Mutating a nanobody against a prolyl 4-hydroxylase domain

The starting design was a 115-residue nanobody (VHH) modelled against a prolyl 4-hydroxylase alpha subunit Fe(2+) 2OG dioxygenase domain-containing protein from Gammaproteobacteria, possibly represented here by a single domain. Every structure was computed, and each verdict on binding came from assessing those predicted interfaces, with nothing measured. Residues are numbered sequentially along each chain, without an antibody numbering scheme.

Target sequence: MLELPQALRELLHAELQPLVEAWAGDYLVPTYVYGIREYLRGSILKMHRDRVETHIASVILNVDQQGVRTPWPLFMHDHQFRTHAVLLEPGEMLFYEGARLLHGRPEPFDGERYANVFVHYKCL

Starting nanobody: QVQLVESGGGLVQAGGSLRLSCAASGFKHRIIMNAWYRQAPGKEREWVAAIRVIGGETKYADSVKGRFTISRDNAKNTVYLQMNSLKPEDTAVYYCYVQSLRQYWGQGTQVTVSA

The predicted pose of the binder on its target:
Amino acid sequence: MLELPQALRELLHAELQPLVEAWAGDYLVPTYVYGIREYLRGSILKMHRDRVETHIASVILNVDQQGVRTPWPLFMHDHQFRTHAVLLEPGEMLFYEGARLLHGRPEPFDGERYANVFVHYKCL
Amino acid sequence: QVQLVESGGGLVQAGGSLRLSCAASGFKHRIIMNAWYRQAPGKEREWVAAIRVIGGETKYADSVKGRFTISRDNAKNTVYLQMNSLKPEDTAVYYCYVQSLRQYWGQGTQVTVSA
Repeated sequence: MLELPQALRELLHAELQPLVEAWAGDYLVPTYVYGIREYLRGSILKMHRDRVETHIASVILNVDQQGVRTPWPLFMHDHQFRTHAVLLEPGEMLFYEGARLLHGRPEPFDGERYANVFVHYKCL
Repeated sequence: QVQLVESGGGLVQAGGSLRLSCAASGFKHRIIMNAWYRQAPGKEREWVAAIRVIGGETKYADSVKGRFTISRDNAKNTVYLQMNSLKPEDTAVYYCYVQSLRQYWGQGTQVTVSA
């Protein structure tokens, strides 16, 4: 994982917050911004829920994809137990309720690099 | 330098009222939201009330709805918490919270509500 400078992490939280709050319909408090997380060939992210204390509302920002041979979706449940397959391109982002909804990438990555930034918020 | 100065705490009998103040200074970036949190001995810190600076929207924890009112004086950059109908379970250290580019906390002010 590549570290982001603190000033950039703070800027990401502040700039995204009004968008995530509008989407969530509630007040949020910044908690954490991960650096750039890189996935390499064969990577799997098991289906899981995130920590409720820090990950009530989250953003995935896709920053890079290299050598991708097959699409690598994020699978995510909705509140009605349906499973959705979400594909992102570099520069796109997804808002999601990671603490409430099962999500993951259970299929092995077939590519050279897939890189995301994750931004997290909690409730008041 | 950023400073938060809390005041207005003290000892009051159940059913009484107190008004907390938090004066903010030294901010280089716009304040987005103010809130009050509280922490009783041996308990986790909990959120009490919030107000957006732009638009003035307020939100309250269920335990204080109808009794507490958060407000803001934009000219003084000061946030207030009017606490009415106080109960012994409201006894806590109350913390001012300011969200700007960063998050800032006051040093806390003690509120004690006697039976």

In the starting model, Met33 of the nanobody's CDR1 and Ala50, Arg52, Glu57 and Lys59 of its CDR2 gathered around Tyr27, in a target loop. Arg52 and Lys59 also formed salt bridges with the target's Glu21 and Asp26, respectively, while Ala50 and the framework residue Trp47 lay against target Leu124. CDR3 reached across a helix and a strand: Gln99 hydrogen-bonded to target Gln17, Gln103 to the backbone of target Pro30, Leu101 rested on target Glu10 and Leu11, and Arg102 paired with Glu10. All mutations below were in the nanobody, each variant being built on and compared with the best design so far.

1. Lys59→Tyr, in CDR2, was predicted to diminish binding. The lysine had formed a salt bridge with target Asp26 and leaned against Tyr27, whereas the variant could not be placed reliably on the target. Tyrosine is bulkier and uncharged, so loss of the ion pair was a plausible cause. Lys59 stayed.

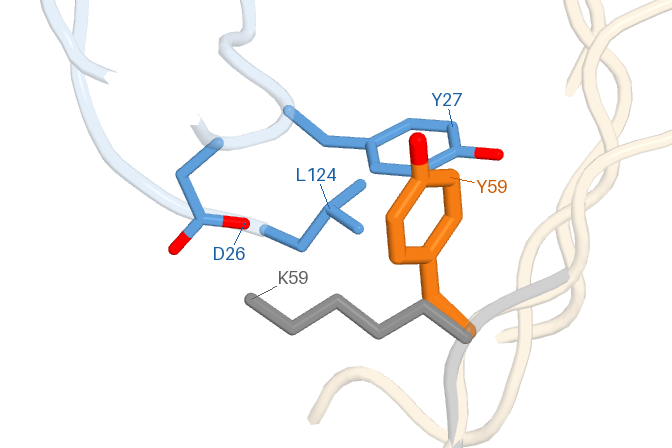
Lys59→Tyr laid onto the earlier design's pose, with the old side chain in gray, the new one in orange and target Asp26, Tyr27 and Leu124 in blue. Throughout, dashed lines are the polar contacts of just the one model drawn; only those that persist from model to model count as bonds in the text.

2. Met33→Leu, in CDR1, was predicted to be neutral. Both side chains rested against target Tyr27. They are hydrophobic and similar in size, and apparently covered the ring about equally well. The mutation was not carried forward.

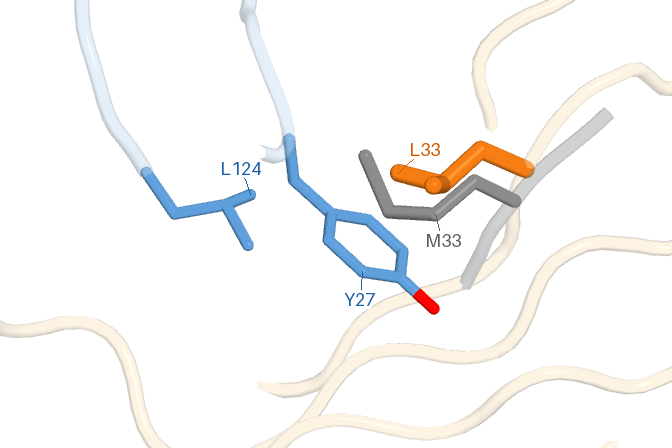
Met33→Leu beside target Tyr27 and Leu124.

3. Glu57→Thr in CDR2, with Tyr97→Glu and Arg102→Asn in CDR3, came out behind in the prediction. Glu57 had contacted target Tyr27, including through a backbone hydrogen bond, Tyr97 had grazed Val29 and Pro30, and Arg102 had paired with Glu10. No dependable binding mode emerged for the variant. Shifting charge toward negative opposite an acidic surface may have hurt, but the mutations could not be judged separately, and none was kept.

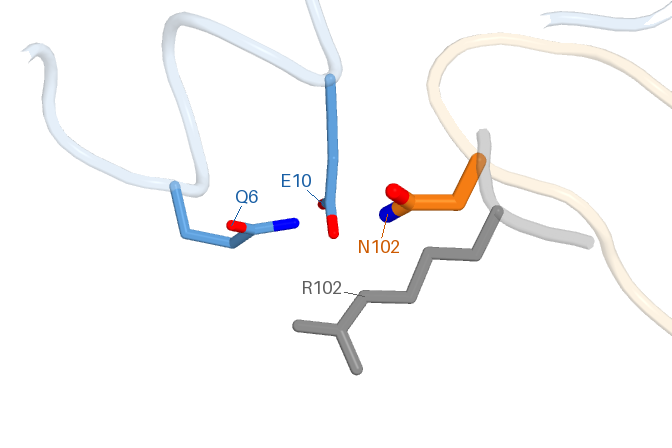
Arg102→Asn, one of this variant's mutations, near target Gln6 and Glu10.

4. Ala50→Gly, in CDR2, was predicted to be deleterious. The alanine had touched both Tyr27 and Leu124 on the target, and without it the docking became uncertain. Its methyl group probably filled a small space between those side chains, and glycine may also have loosened the nanobody's backbone. Ala50 was retained.

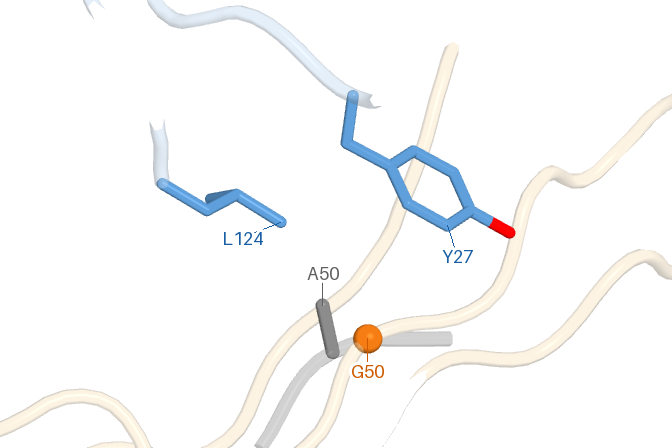
Ala50→Gly next to target Tyr27 and Leu124.

5. Arg102→Asn alone, in CDR3, left predicted binding about unchanged. Asparagine cannot reproduce arginine's salt bridge with target Glu10, so that pair seemed dispensable, although the variant's placement was too uncertain to show what happened instead. The result pointed to the mutations at positions 57 and 97, or the combination, as the trouble in variant 3. Arg102 remained.

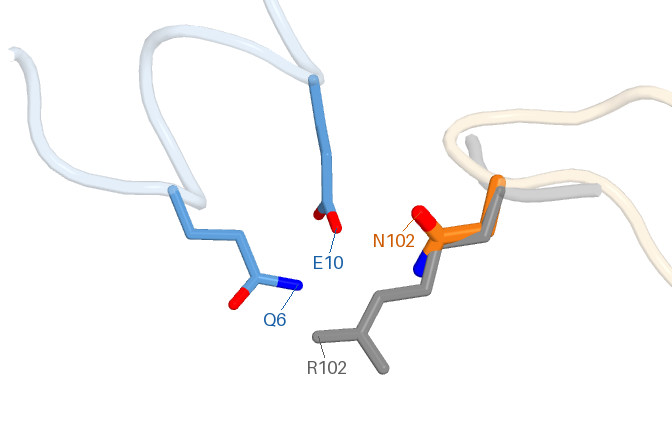
Arg102→Asn with target Gln6 and Glu10.

6. With Tyr97→Arg, at the base of CDR3, the design came out behind in the prediction. The tyrosine had only brushed target Val29 and Pro30, yet the variant had no well-defined position on the target. Such light contacts did not explain the loss. A charge may have been unwelcome beside this nonpolar strand, or the ring may have supported the nanobody's own structure. Tyr97 was kept.

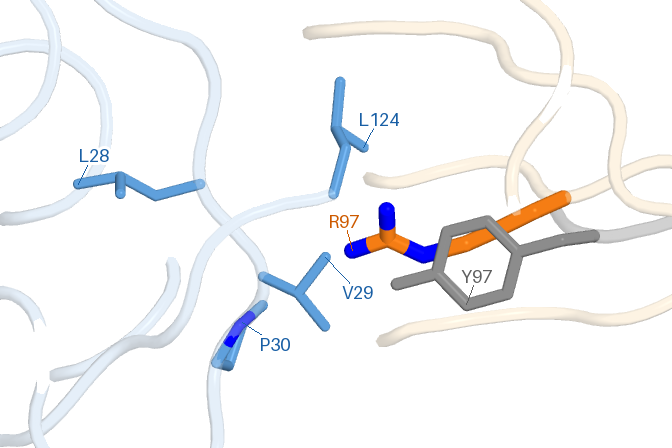
Tyr97→Arg facing target Leu28, Val29, Pro30 and Leu124.

7. Leu101→Met, in CDR3, made no appreciable difference to predicted binding. Leucine had lain against Glu10 and Leu11 of the target helix, and methionine kept only the Leu11 contact. Touching Glu10 from this position therefore seemed to matter little. The starting design remained the best so far.

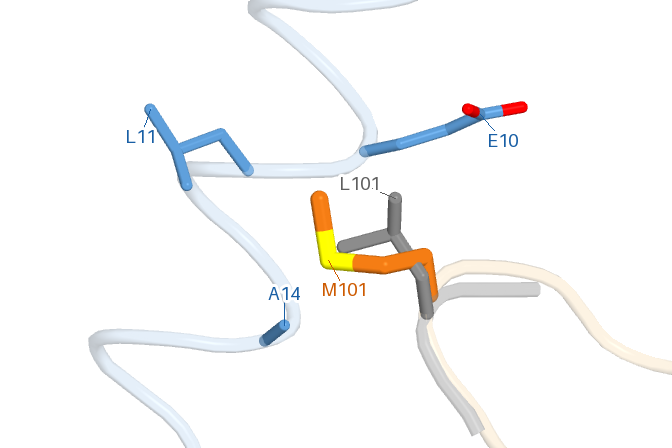
Leu101→Met alongside target Glu10, Leu11 and Ala14.

8. Gln99→Asn, in CDR3, was predicted to boost binding. Like glutamine, asparagine hydrogen-bonded to target Gln17 and sat against Pro30. In addition, the nanobody's Ile32 now reached Gln17. Shortening the side chain by one methylene while keeping its amide may have let the binder settle closer to the helix. This variant became the best design so far.

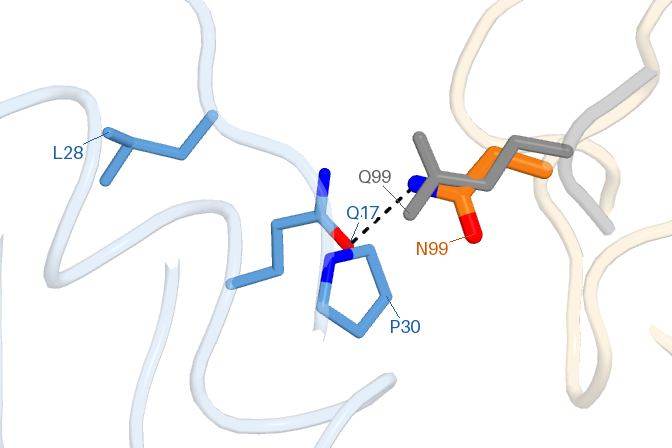
Gln99→Asn among target Gln17, Leu28 and Pro30.

9. Arg52→Asn and Lys59→Ser in CDR2, together with Leu101→Val in CDR3, were predicted to diminish binding sharply. The two basic residues had flanked target Tyr27 and formed salt bridges with Glu21 and Asp26, while Leu101 had met Glu10 and Leu11. The variant could not be docked with any certainty. Replacing both long, positive side chains with short, neutral ones was the likeliest cause, though no single mutation could be blamed. All were discarded.

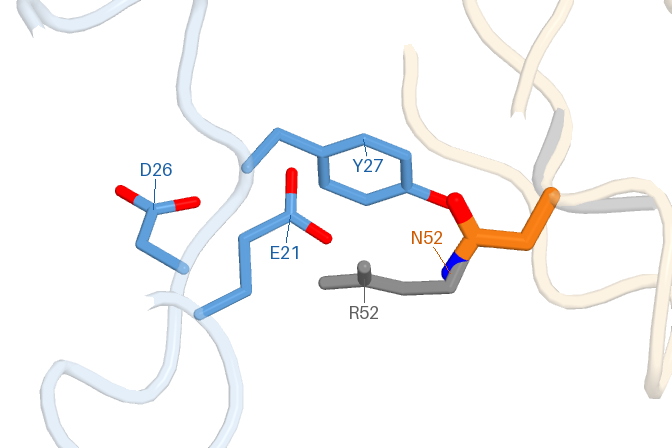
Arg52→Asn laid onto the earlier design's pose, with target Glu21, Asp26 and Tyr27.

10. A variant combining Ile32→Glu in CDR1 with Ala50→Arg, Glu57→Asp and Thr58→Asn in CDR2 came out far behind in the prediction. Ile32 had rested on target Ala14 and Gln17, Ala50 on Tyr27 and Leu124, and Glu57 on Tyr27, which Thr58 just skimmed. The new arrangement was unresolved. Arginine may have been too large for alanine's niche, and glutamate may have been repelled by the acidic helix, but neither idea was tested in isolation. Nothing was carried forward.

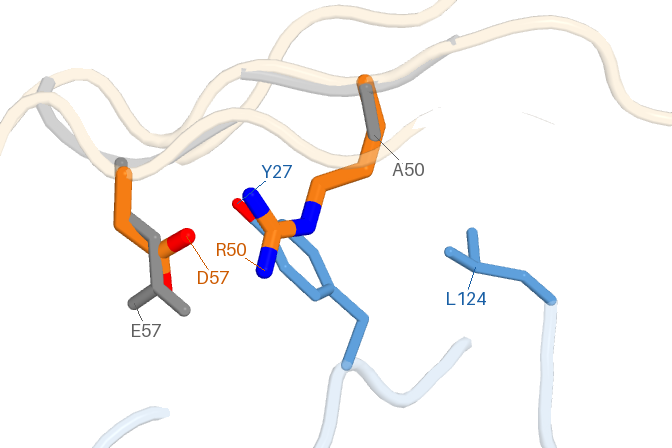
Ala50→Arg and Glu57→Asp laid onto the earlier design's pose, near target Tyr27 and Leu124.

11. Met33→Leu in CDR1, Glu57→Ser in CDR2 and Leu101→Arg in CDR3 were jointly predicted to be beneficial. Leu33 still lay against target Tyr27. Ser57 preserved the backbone hydrogen bond to Tyr27 and made a further hydrogen bond to it. Arg101 touched Leu11 but not Glu10, and the nanobody's Ile32 lost its contact with Gln17.

Because Met33→Leu had been neutral alone, the gain more likely came from the other mutations. Serine's new bond was one candidate, and a less negative binder facing an acidic patch was another. All three mutations entered the best design so far.

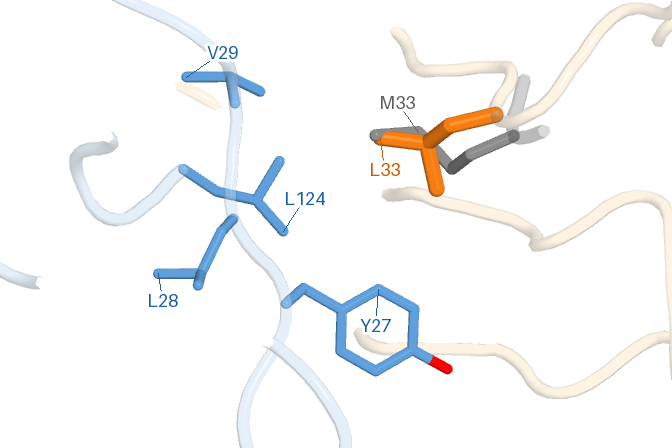
Met33→Leu with target Tyr27, Leu28, Val29 and Leu124.

12. Thr58→Leu, in CDR2, was predicted to be strongly deleterious. In the best design so far, Thr58 made a backbone hydrogen bond with target Tyr27, but the variant found no trustworthy placement. Leucine has the same backbone groups, so the effect was probably indirect: threonine favors an extended conformation and may have held this segment in position. Thr58 stayed.

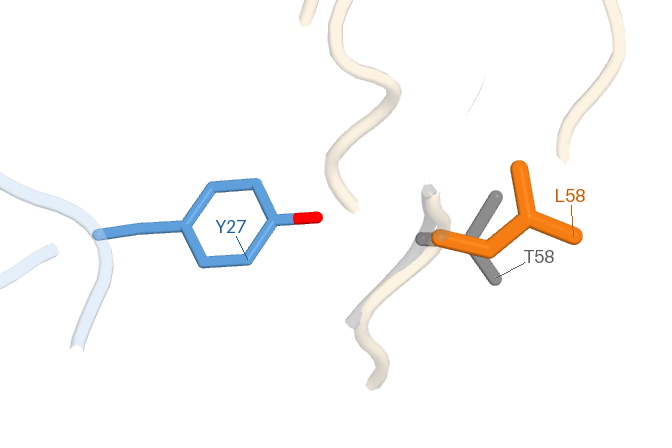
Thr58→Leu near target Tyr27.

13. Val53→Pro, in CDR2, came out ahead in the prediction. Neither residue made a consistent contact with the target. Elsewhere, the nanobody's Ile32 regained target Gln17, Ala50 lost Leu124, and Arg52 gave up a hydrogen bond it had been making to the backbone of Asp26. These exchanges did not readily explain the gain, though proline may have stiffened the loop in a useful shape. Pro53 was carried forward.

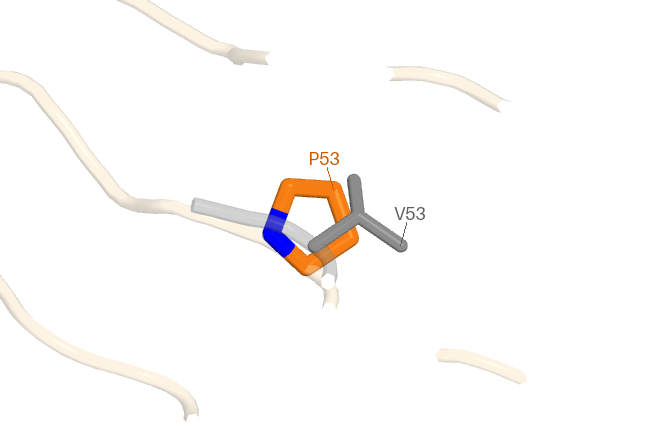
Val53→Pro, with no target residue close enough to be drawn.

14. Predicted binding diminished with Arg102→Tyr, in CDR3. Tyrosine still lay against target Glu10 but could not form the salt bridge. Since asparagine had been roughly neutral here in an earlier design, lost charge was an incomplete explanation, and the rigid, bulky ring may also have suited this spot poorly. Arg102 was kept.

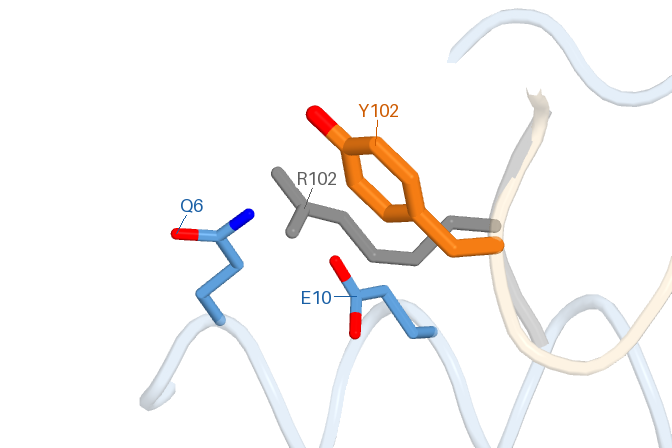
Arg102→Tyr beside target Gln6 and Glu10.

15. Ile32→Leu and Leu33→Phe in CDR1, with Asn99→Asp and Arg101→Gly in CDR3, were predicted to boost binding. Position 32 shifted along the target helix, from Ala14 and Gln17 to Gln17 and Pro18. Phe33 kept Tyr27 and also reached Leu28 and Leu124. Asp99 preserved the hydrogen bond to Gln17 and the contact with Pro30, while Gly101 gave up Leu11 and only skimmed nearby residues. The nanobody's framework Tyr37 now met target Leu124 and its Gln103 met Val29, although Thr58 lost its backbone bond to Tyr27.

The larger ring plausibly filled the hydrophobic patch better, and glycine may have given CDR3 room to settle, but no mutation could be credited individually. All four joined the best design so far.

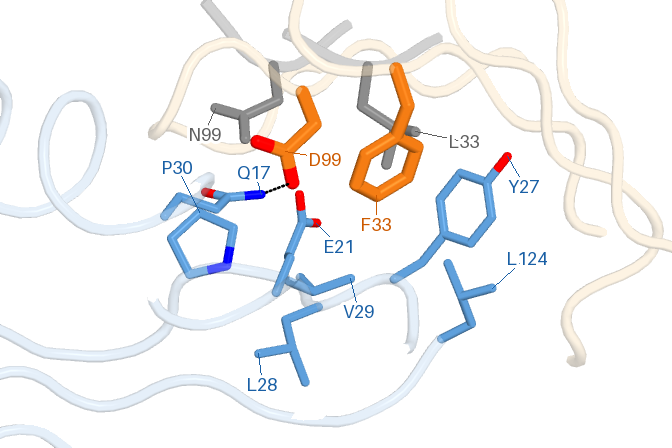
Leu33→Phe and Asn99→Asp with target Gln17, Glu21, Tyr27, Leu28, Val29, Pro30 and Leu124.

16. Phe33→Ile in CDR1, Arg52→Val in CDR2 and Asp99→Leu in CDR3 put the design far behind in the prediction. The original residues had supplied broad contact with target Tyr27, Leu28 and Leu124, the salt bridge to Glu21 and the hydrogen bond to Gln17, respectively. The variant's binding mode was indeterminate. Aliphatic side chains can make neither polar interaction, and isoleucine covers less surface than phenylalanine, so any of the changes could have contributed. None was adopted.

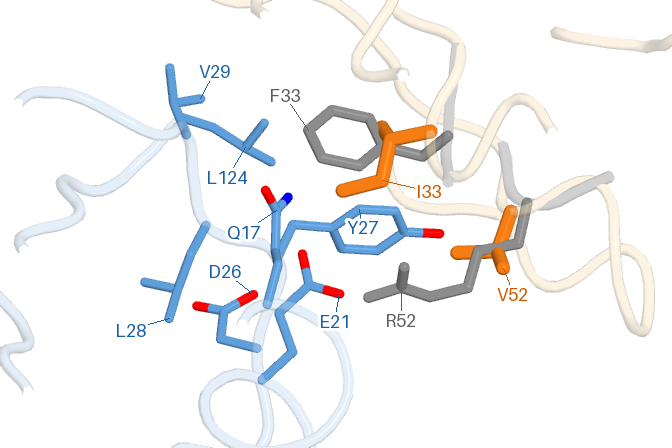
Phe33→Ile and Arg52→Val laid onto the earlier design's pose, with target residues including Glu21, Tyr27, Leu28 and Leu124.

17. Arg30→Leu, in CDR1, was predicted to diminish binding greatly. The arginine had made only glancing contact with target Ala14, Glu15 and Pro18, and leucine made no lasting contact. The contacts did not account for so large a drop. Longer-range attraction to Glu15 and the other acidic residues, or an effect on loop shape, may have been involved. Arg30 remained.

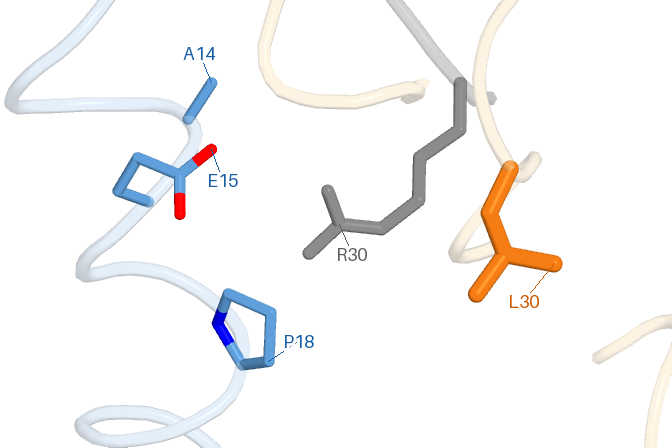
Arg30→Leu opposite target Ala14, Glu15 and Pro18.

18. Asp99→Ile, in CDR3, was predicted to be highly deleterious. Aspartate had hydrogen-bonded to target Gln17 and rested against Pro30, and the isoleucine variant could not be positioned reliably. Glutamine, asparagine and aspartate had all made that bond, whereas both variants with an aliphatic residue here fell far behind, suggesting that Gln17 needed a polar partner. Asp99 was retained.

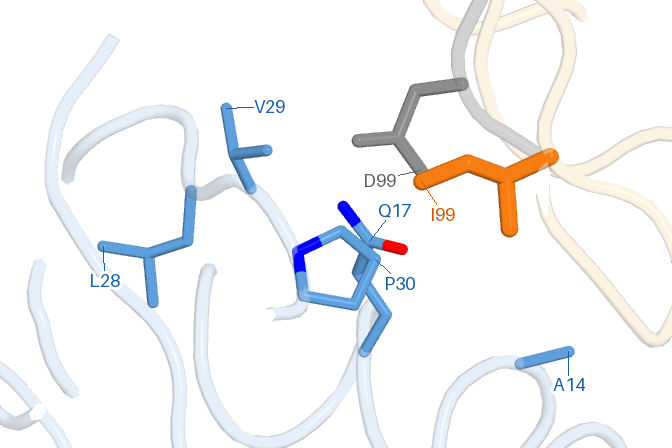
Asp99→Ile among target Ala14, Gln17, Leu28, Val29 and Pro30.

The best design overall was variant 15, which came out far ahead of the start in the prediction and had a confidently modelled interface. Relative to the start, it carried Ile32→Leu, Met33→Phe, Val53→Pro, Glu57→Ser, Gln99→Asp and Leu101→Gly.

Final nanobody: QVQLVESGGGLVQAGGSLRLSCAASGFKHRILFNAWYRQAPGKEREWVAAIRPIGGSTKYADSVKGRFTISRDNAKNTVYLQMNSLKPEDTAVYYCYVDSGRQYWGQGTQVTVSA

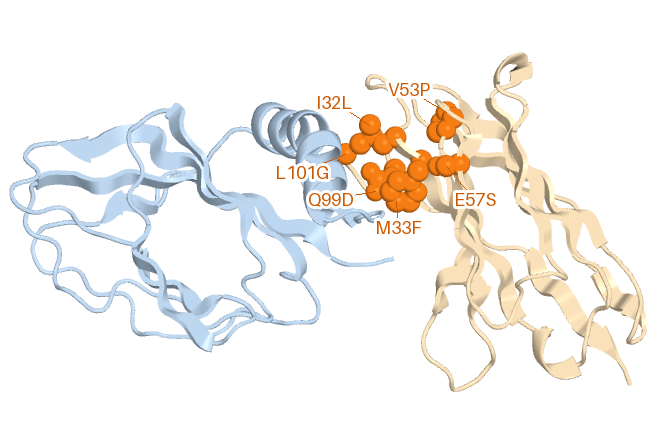
The whole final complex, with the target in pale blue, the nanobody in pale orange and the side chains that differ from the start as orange spheres.

Overall, the predictions favored a binder that enclosed the target's Tyr27 and covered neighboring Leu28 and Leu124. The best design did this with an aromatic residue at 33, a small alanine at 50, a hydrogen-bonding serine at 57 and the framework's Tyr37 and Trp47. Long, positive side chains at binder positions 52 and 59 met target Glu21 and Asp26. Target Gln17 was best served by a short polar residue at 99, with Leu32 alongside, while the binder's Tyr97 and Gln103 covered the strand at Val29 and Pro30. Binder position 101 accepted varied side chains, and the Arg102 salt bridge to Glu10 appeared less essential.

The predictions also favored Arg30, Thr58 and Pro53, despite their having little or no contact in the final model. They argued against aliphatic residues at 99, leucine at 30 or 58, glycine at 50, arginine at 97 and tyrosine at 59 or 102. Stripping the positive charge from 52 or adding bulk at 50 also looked unfavorable, although those changes were seen only in combination with others.